A nanobody against a putative zinc ribbon protein

The target was a putative zinc ribbon domain-containing protein from Methanomicrobiaceae.

Target sequence, possibly a single domain: MNEQNEELFCQSCGIRIKSSDEQGTEKDGSKSPHYCSYCYMRGEFLQADITVNEMIELSAVKANKINVMPYDEAKKLNSVVIPGLKRWRE

Starting nanobody, numbered sequentially along the chain: QVQLVETGGGLVQAGGSLRLSCATSGFINLMSVMGWYRQAPGKERELVASISLIGITYYADSVKGRFTISRDNAKNTISLEMNSLKPDDTAVYYCNIYNMGLGVDENWGQGTQVTVSS

Predicted starting complex, target first:
Amino acid sequence: MNEQNEELFCQSCGIRIKSSDEQGTEKDGSKSPHYCSYCYMRGEFLQADITVNEMIELSAVKANKINVMPYDEAKKLNSVVIPGLKRWRE
Amino acid sequence: QVQLVETGGGLVQAGGSLRLSCATSGFINLMSVMGWYRQAPGKERELVASISLIGITYYADSVKGRFTISRDNAKNTISLEMNSLKPDDTAVYYCNIYNMGLGVDENWGQGTQVTVSS
Repeated sequence: MNEQNEELFCQSCGIRIKSSDEQGTEKDGSKSPHYCSYCYMRGEFLQADITVNEMIELSAVKANKINVMPYDEAKKLNSVVIPGLKRWRE
Repeated sequence: QVQLVETGGGLVQAGGSLRLSCATSGFINLMSVMGWYRQAPGKERELVASISLIGITYYADSVKGRFTISRDNAKNTISLEMNSLKPDDTAVYYCNIYNMGLGVDENWGQGTQVTVSS
């Protein structure tokens, strides 16, 4: 039947949110419908002043560090996808 | 949930070809990066090739020009076509799916043995 976590992706960094433990939280402690716990806690972004370009680079650095994709390729992917997430749309 | 099953390994003579396949089930999106890794005995697992849903690819220098990663959306498969195989390509090959982001979300298959005899 319908999978509870199949479509929830963090609208700040793009990570798949697989369980309520990985959801961010609103100020009142309730689970965020949009953001993961790496990005958003207690109603605020943990990297509050970060730009979309800095998020693109940060995620690319991580992908390279954990041997998923080299930095340049990861940055290309992130540059296409991250700006479309809810947090970054203009 | 993403589940991964590798097939297509085996024994092949140097200079030969193999096609590895990775059946995927579950959700894959624009943030997903799919990859083939290999691990030879006594060595660390290394990234061989990766591909994103939008077609951005990477190949390790050791396989560039010989291996091709591809994706078939209709069959939900990720393939690694390996040509001009060398004994140094002998390893267990794993497919993997990782979702880009600040957390860790990676899913591994069980691996398939590739053995290249001289």

All structures and effects on binding described here were computed predictions, not measurements.

The first trial changed serine 52 to threonine in the binder's CDR2, where the serine lay against target Leu77. The calculation favored the swap, and the variant became the working design. Thr52 met the same leucine, so the contacts did not explain the gain.

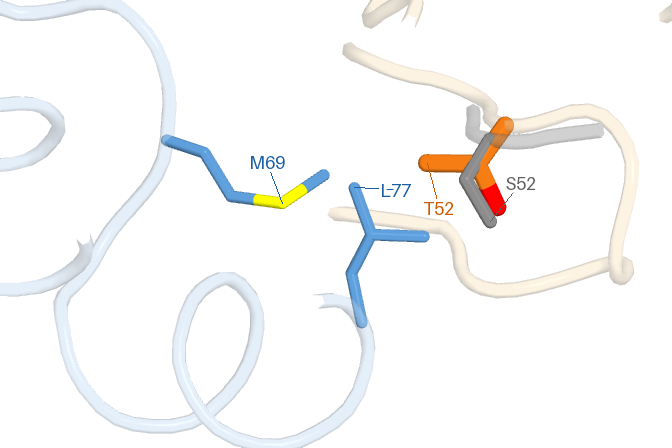
Serine 52 to threonine, with the old side chain gray, the new one orange, and target Met69 and Leu77 blue. Dashes in these pictures mark polar contacts in a single prediction; a bond that most other predictions lack is treated as absent in the text.

Trial 2 combined asparagine 29 to serine in CDR1 with methionine 100 to proline in CDR3. The asparagine had touched target Phe9, and the methionine target Ala63 and Ala74. The pair was strongly disfavored, and the binder could not be placed reliably. Proline may have distorted the loop, although neither swap was tested alone.

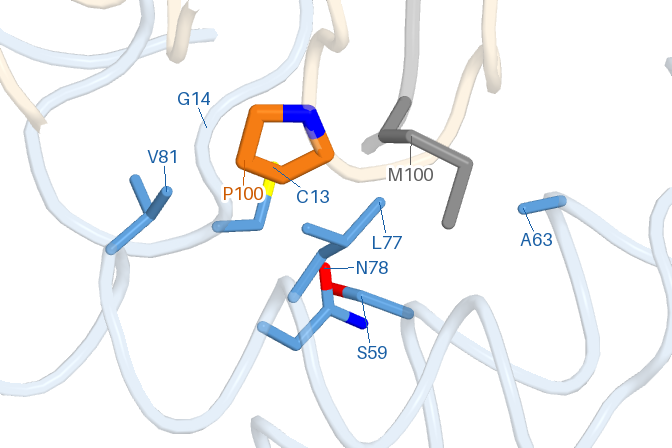
Methionine 100 to proline, near target Ala63, Leu77 and Val81.

Trial 3 changed tyrosine 98 to arginine, replacing a CDR3 ring that rested on target Ile66 and Val68. This was favored and entered the working design. Arg98 kept the Val68 contact and hydrogen-bonded to the Ile66 backbone, suggesting that its long stem and polar tip both suited the site. Binder Asn99, Met100 and Gly101 gained contacts with target Arg16, Leu77 and Ser59, respectively, while binder Gly103 and Asp105 lost contacts with target Lys62 and Lys18.

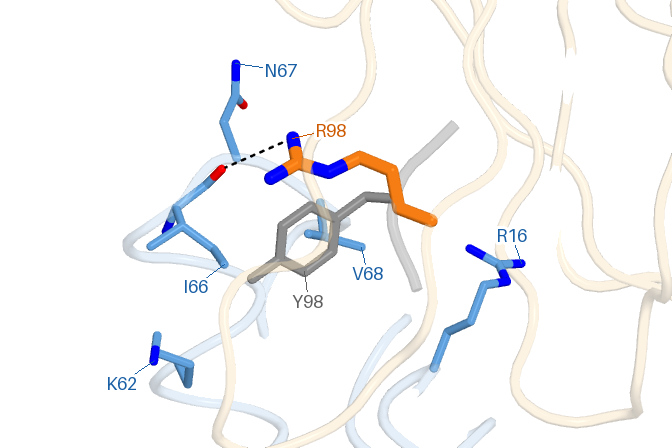
Tyrosine 98 to arginine, beside target Ile66, Asn67 and Val68.

Trial 4 made two CDR3 swaps, isoleucine 97 to phenylalanine and leucine 102 to valine. Ile97 had grazed target Arg16, whereas Leu102 sat among target Cys13, Met55, Leu58 and Ser59, its backbone hydrogen-bonded to Lys62. The calculation heavily disfavored the variant and gave no dependable complex. Valine may have been too short, or phenylalanine too bulky.

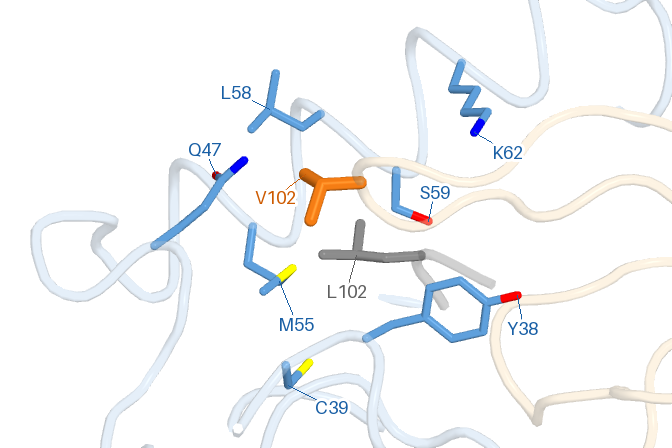
Leucine 102 to valine, among target Met55, Leu58, Ser59 and Lys62.

In trial 5, phenylalanine 27 to histidine altered a CDR1 contact with target Phe9. The calculation was indifferent, and the swap was not kept. His27 left Phe9 but touched target Glu7 and made backbone hydrogen bonds with Glu7 and Arg16, apparently an even trade.

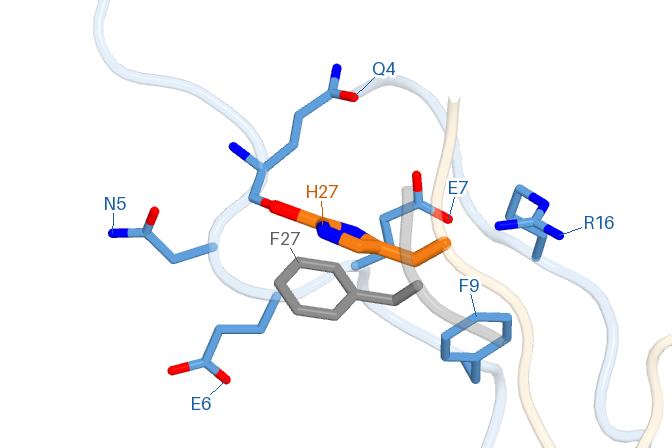
Phenylalanine 27 to histidine, near target Glu7, Phe9 and Arg16.

Trial 6 paired glycine 101 to proline with leucine 102 to phenylalanine. The glycine's backbone had hydrogen-bonded to target Ser59, next to the leucine's site at target Met55 and Leu58. These swaps were sharply disfavored, leaving the binding arrangement uncertain. Proline's rigid backbone or the larger aromatic ring could have spoiled the fit of CDR3.

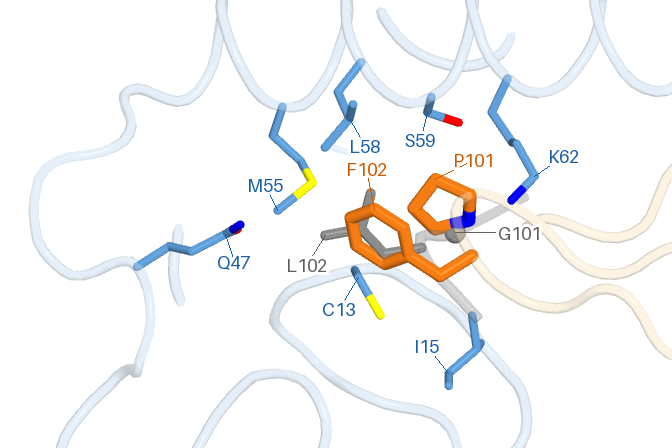
Glycine 101 to proline and leucine 102 to phenylalanine, by target Met55, Leu58 and Ser59.

Trial 7 joined isoleucine 54 to aspartate in CDR2 with arginine 98 to proline. Ile54 had covered target Leu77 and Val80, while Arg98 engaged target Ile66 and Val68. Disfavored by a wide margin, the variant had no trustworthy placement. A charge against nonpolar surface and the removal of arginine's hydrogen bond were both plausible causes.

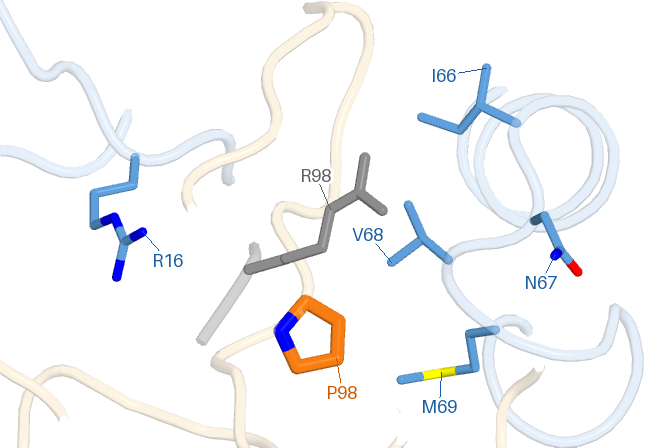
Arginine 98 to proline, beside target Ile66 and Val68.

Trial 8 changed asparagine 29 to arginine, at a binder position touching target Phe9. The calculation strongly disfavored it. Arg29 still reached Phe9, but binder Asn99 lost its hydrogen bonds to target Arg16 and the Gly14 backbone. The larger, charged residue seemed to unsettle the neighboring loop.

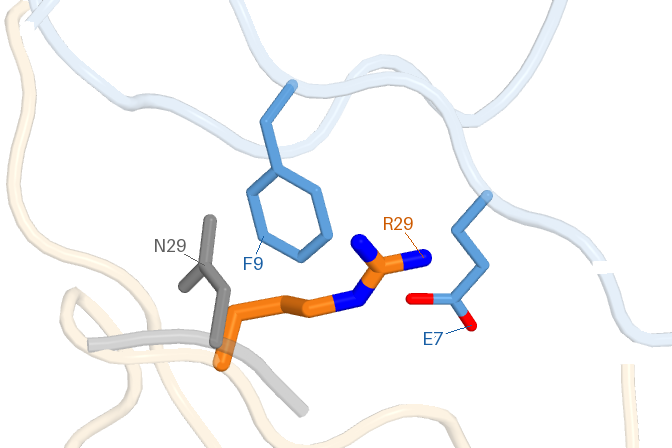
Asparagine 29 to arginine, near target Glu7 and Phe9.

Trial 9 reverted threonine 52 to serine beside target Leu77. The reversal was neither favored nor disfavored, so Thr52 stayed. Serine retained the contact, and binder Ile56 gained one with target Met69. Threonine's earlier advantage may have depended on the background, which now included Arg98.

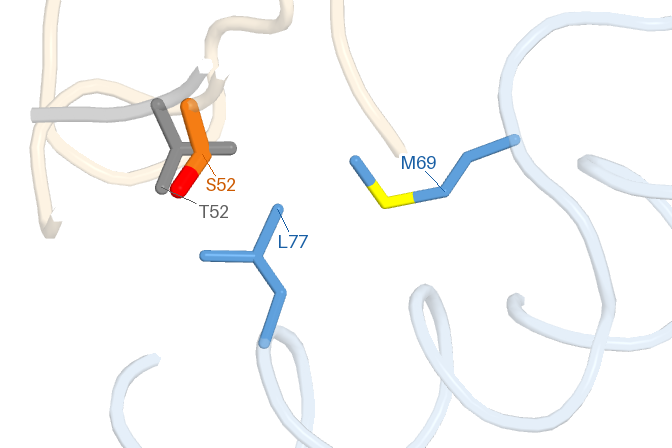
Threonine 52 to serine, with target Met69 and Leu77.

Trial 10 combined asparagine 29 to phenylalanine with valine 104 to tryptophan. Asn29 had met target Phe9, and Val104 in CDR3 had only brushed target Ile15, Tyr38 and Lys62. The combination was heavily disfavored, and no convincing complex emerged. Either ring may have lacked room.

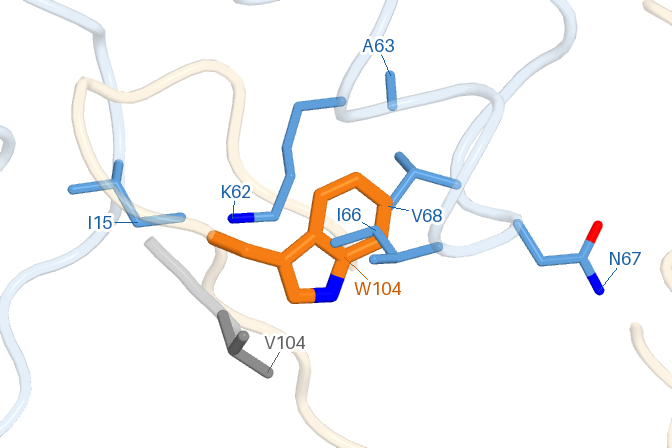
Valine 104 to tryptophan, overlaid on the earlier design's pose near target Ile15, Lys62 and Ile66.

Trial 11 brought together methionine 31 to serine and leucine 102 to valine. Met31 in CDR1 had contacted target Gly14, Val81 and Ile82, while Leu102 lay against the target's Met55 patch. The calculation strongly disfavored the pair and could not settle on a position for the binder. Shortening two hydrophobic side chains probably sacrificed too much packing.

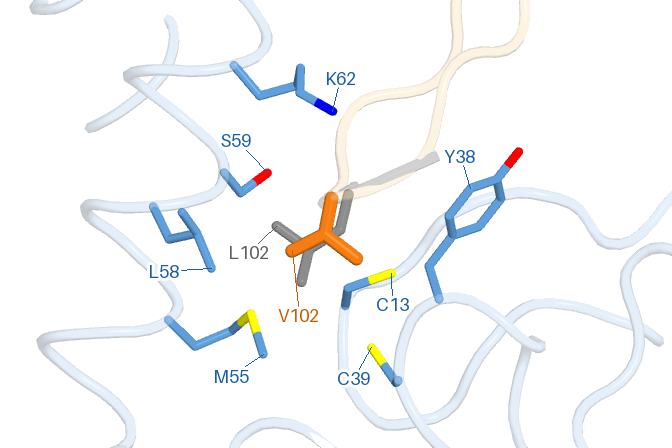
Leucine 102 to valine, near target Cys13, Met55 and Leu58.

In trial 12, isoleucine 56 to valine accompanied glycine 103 to tryptophan. Ile56 in CDR2 had lain along target Glu73, Lys76 and Leu77, and Gly103 in CDR3 had skimmed target Ile15, Tyr38, Lys62 and Ile66. The variant was sharply disfavored, with no reliable pose. Tryptophan may have crowded the loop, though the shorter valine could also have contributed.

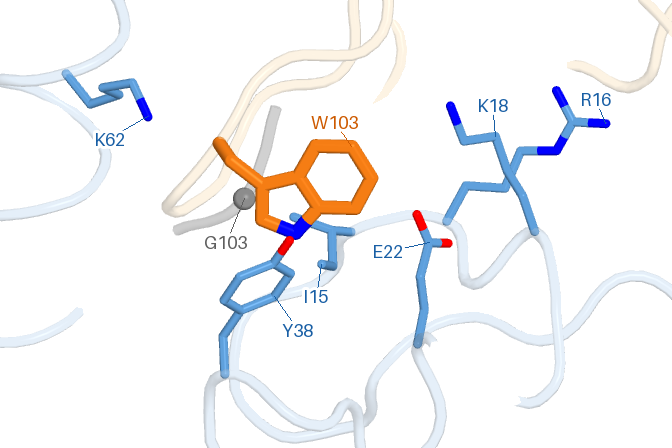
Glycine 103 to tryptophan, among target Ile15, Tyr38 and Lys62.

Trial 13 made two CDR1 swaps, phenylalanine 27 to tyrosine and methionine 31 to leucine. Phe27 had touched target Phe9, and Met31 target Gly14, Val81 and Ile82. The calculation favored the pair, and both joined the working design. Tyr27 kept Phe9 and added target Leu8 and a backbone hydrogen bond to Arg16. Leu31 nestled among target Leu77, Val81, Ile82 and Leu85, while binder Met100 gained target Met69. Fuller hydrophobic packing was a likely reason, but neither swap could be credited alone.

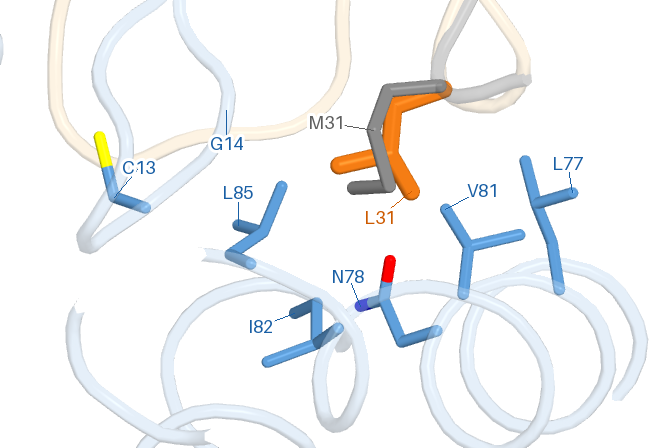
Methionine 31 to leucine, among target Leu77, Val81, Ile82 and Leu85.

Trial 14 changed isoleucine 56 to arginine where the binder met the helix bearing target Glu73, Lys76 and Leu77. The swap was heavily disfavored, and the complex could not be modelled with confidence. Any attraction to Glu73 was perhaps outweighed by poorer packing or repulsion from Lys76.

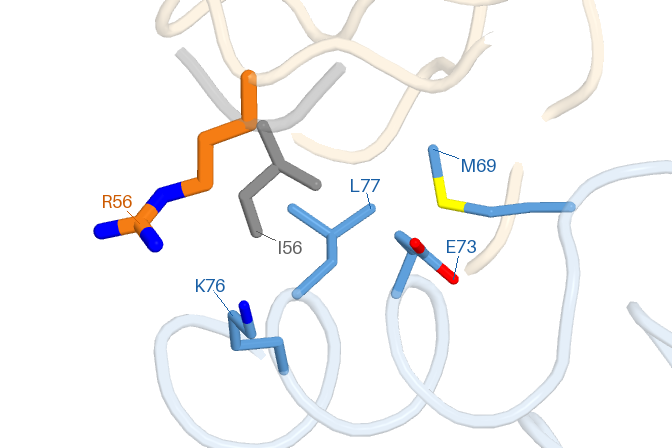
Isoleucine 56 to arginine, overlaid on the earlier design's pose beside target Glu73, Lys76 and Leu77.

Trial 15 coupled tyrosine 27 to aspartate with serine 50 to isoleucine. Tyr27 had engaged target Leu8, Phe9 and Arg16, while Ser50 in CDR2 scarcely reached target Val68 and Met69. The calculation disfavored this greatly and left the binder's orientation unresolved. Losing the ring or crowding position 50 could have been responsible.

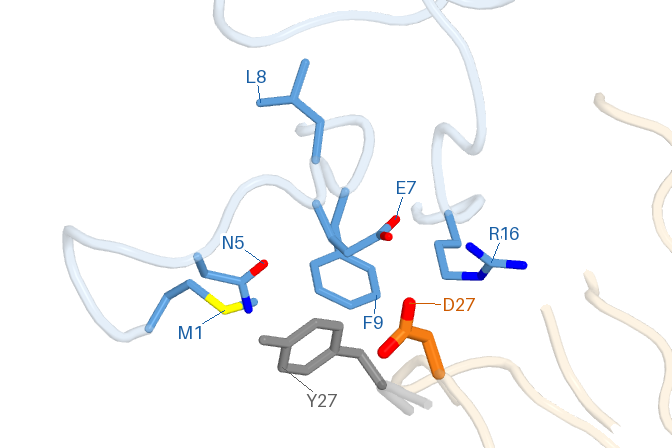
Tyrosine 27 to aspartate, near target Leu8, Phe9 and Arg16.

Trial 16 changed valine 104 to isoleucine, at a position in faint contact with target Ile15, Lys18, Tyr38 and Lys62. The calculation showed no preference, and valine remained. Binder Thr52 gained target Met69, but Ile104 only grazed the same neighbors, so its extra carbon probably buried little surface.

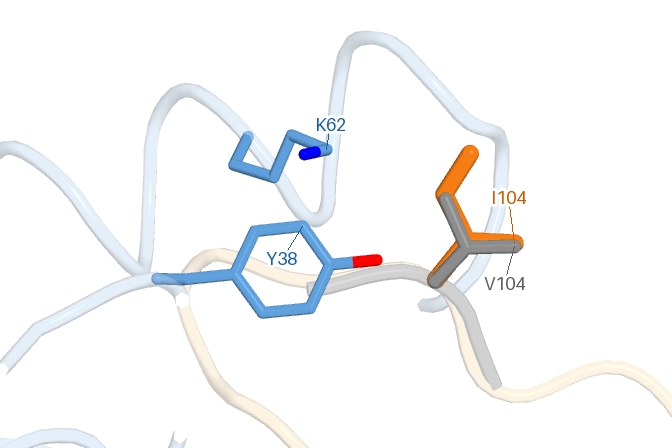
Valine 104 to isoleucine, with target Tyr38 and Lys62.

In trial 17, leucine 30 to aspartate replaced a CDR1 side chain resting on target Val81. The result was neutral, and the working design stood. Asp30 still touched Val81, although binder Met100 lost target Met69. Tolerance of a charge suggested a partly exposed position.

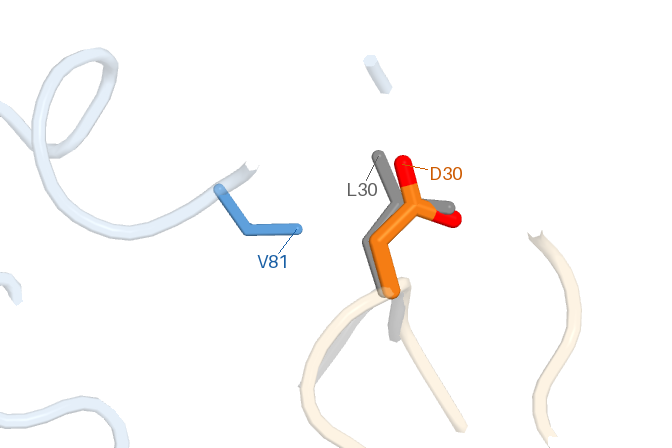
Leucine 30 to aspartate, beside target Val81.

Trial 18 changed leucine 30 to tryptophan at that same contact with target Val81. Neither favored nor disfavored, the swap was left out. Trp30 found no partner beyond Val81, consistent with much of the side chain facing solvent.

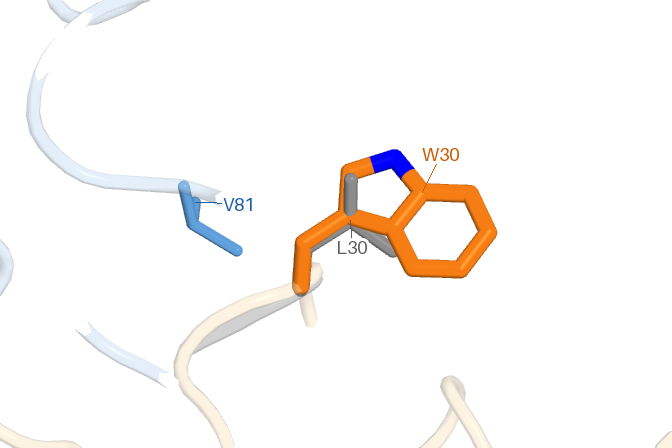
Leucine 30 to tryptophan, beside target Val81.

Trial 19 changed glycine 101 to arginine, where the binder's backbone had hydrogen-bonded to target Ser59. The calculation strongly disfavored it. Arg101 lay against target Cys13 and Ile15 instead. Binder Leu31, Met100 and Leu102 found new contacts, but Leu31 lost target Leu85, and binder Tyr27 lost target Phe9 and its bond to Arg16. Making room for arginine apparently disturbed the interface as far away as CDR1.

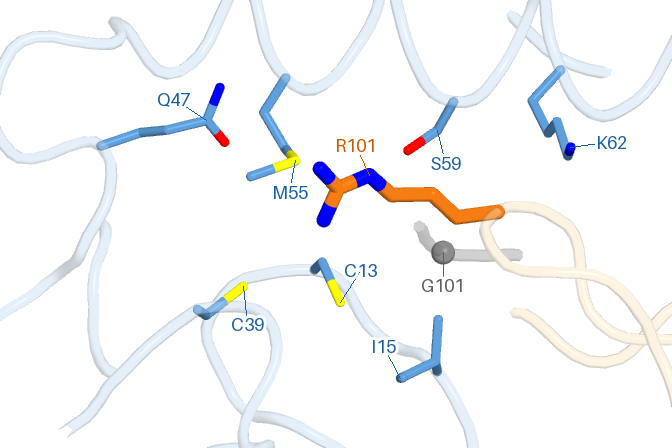
Glycine 101 to arginine, near target Cys13, Ile15 and Ser59.

The best design overall came from trial 13 and carried Tyr27, Leu31, Thr52 and Arg98. The calculation favored it greatly over the starting nanobody and predicted its interface with confidence.

Final sequence: QVQLVETGGGLVQAGGSLRLSCATSGYINLLSVMGWYRQAPGKERELVASITLIGITYYADSVKGRFTISRDNAKNTISLEMNSLKPDDTAVYYCNIRNMGLGVDENWGQGTQVTVSS

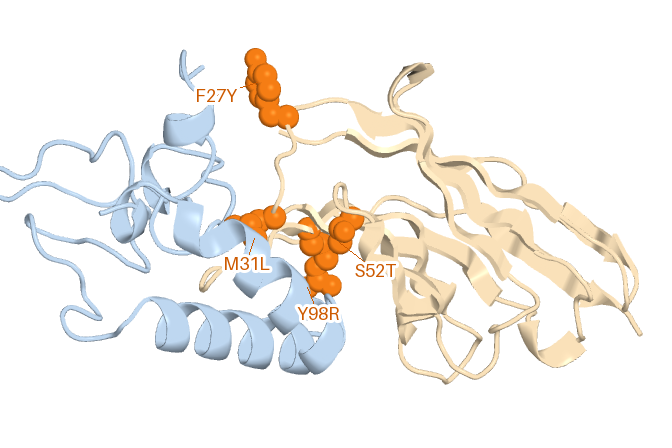
The whole final complex, with the target pale blue, the binder pale orange and the side chains that differ from the start as orange spheres.

Against this target, the predictions favored nonpolar side chains on two largely helical patches. Binder Leu31, Ile54, Ile56 and Met100 gathered around target Leu77, while binder Leu102 met target Cys13, Met55 and Leu58. Polar contacts surrounded this packing: binder Arg98 reached the backbone of target Ile66, and binder Asn99 and Asp105 engaged target Arg16 through a hydrogen bond and a salt bridge. Arginine was preferred to tyrosine at binder position 98, several aromatic rings served at 27, and a small hydroxyl side chain suited 52. Position 30 accepted both charge and bulk.

The clearest swaps to avoid were arginines in place of binder Asn29, Ile56 or Gly101, each strongly disfavored alone. The predictions also went against prolines or added aromatic bulk in CDR3, replacement of Leu102, and aspartate at 27 or 54, although those warnings rested only on paired swaps.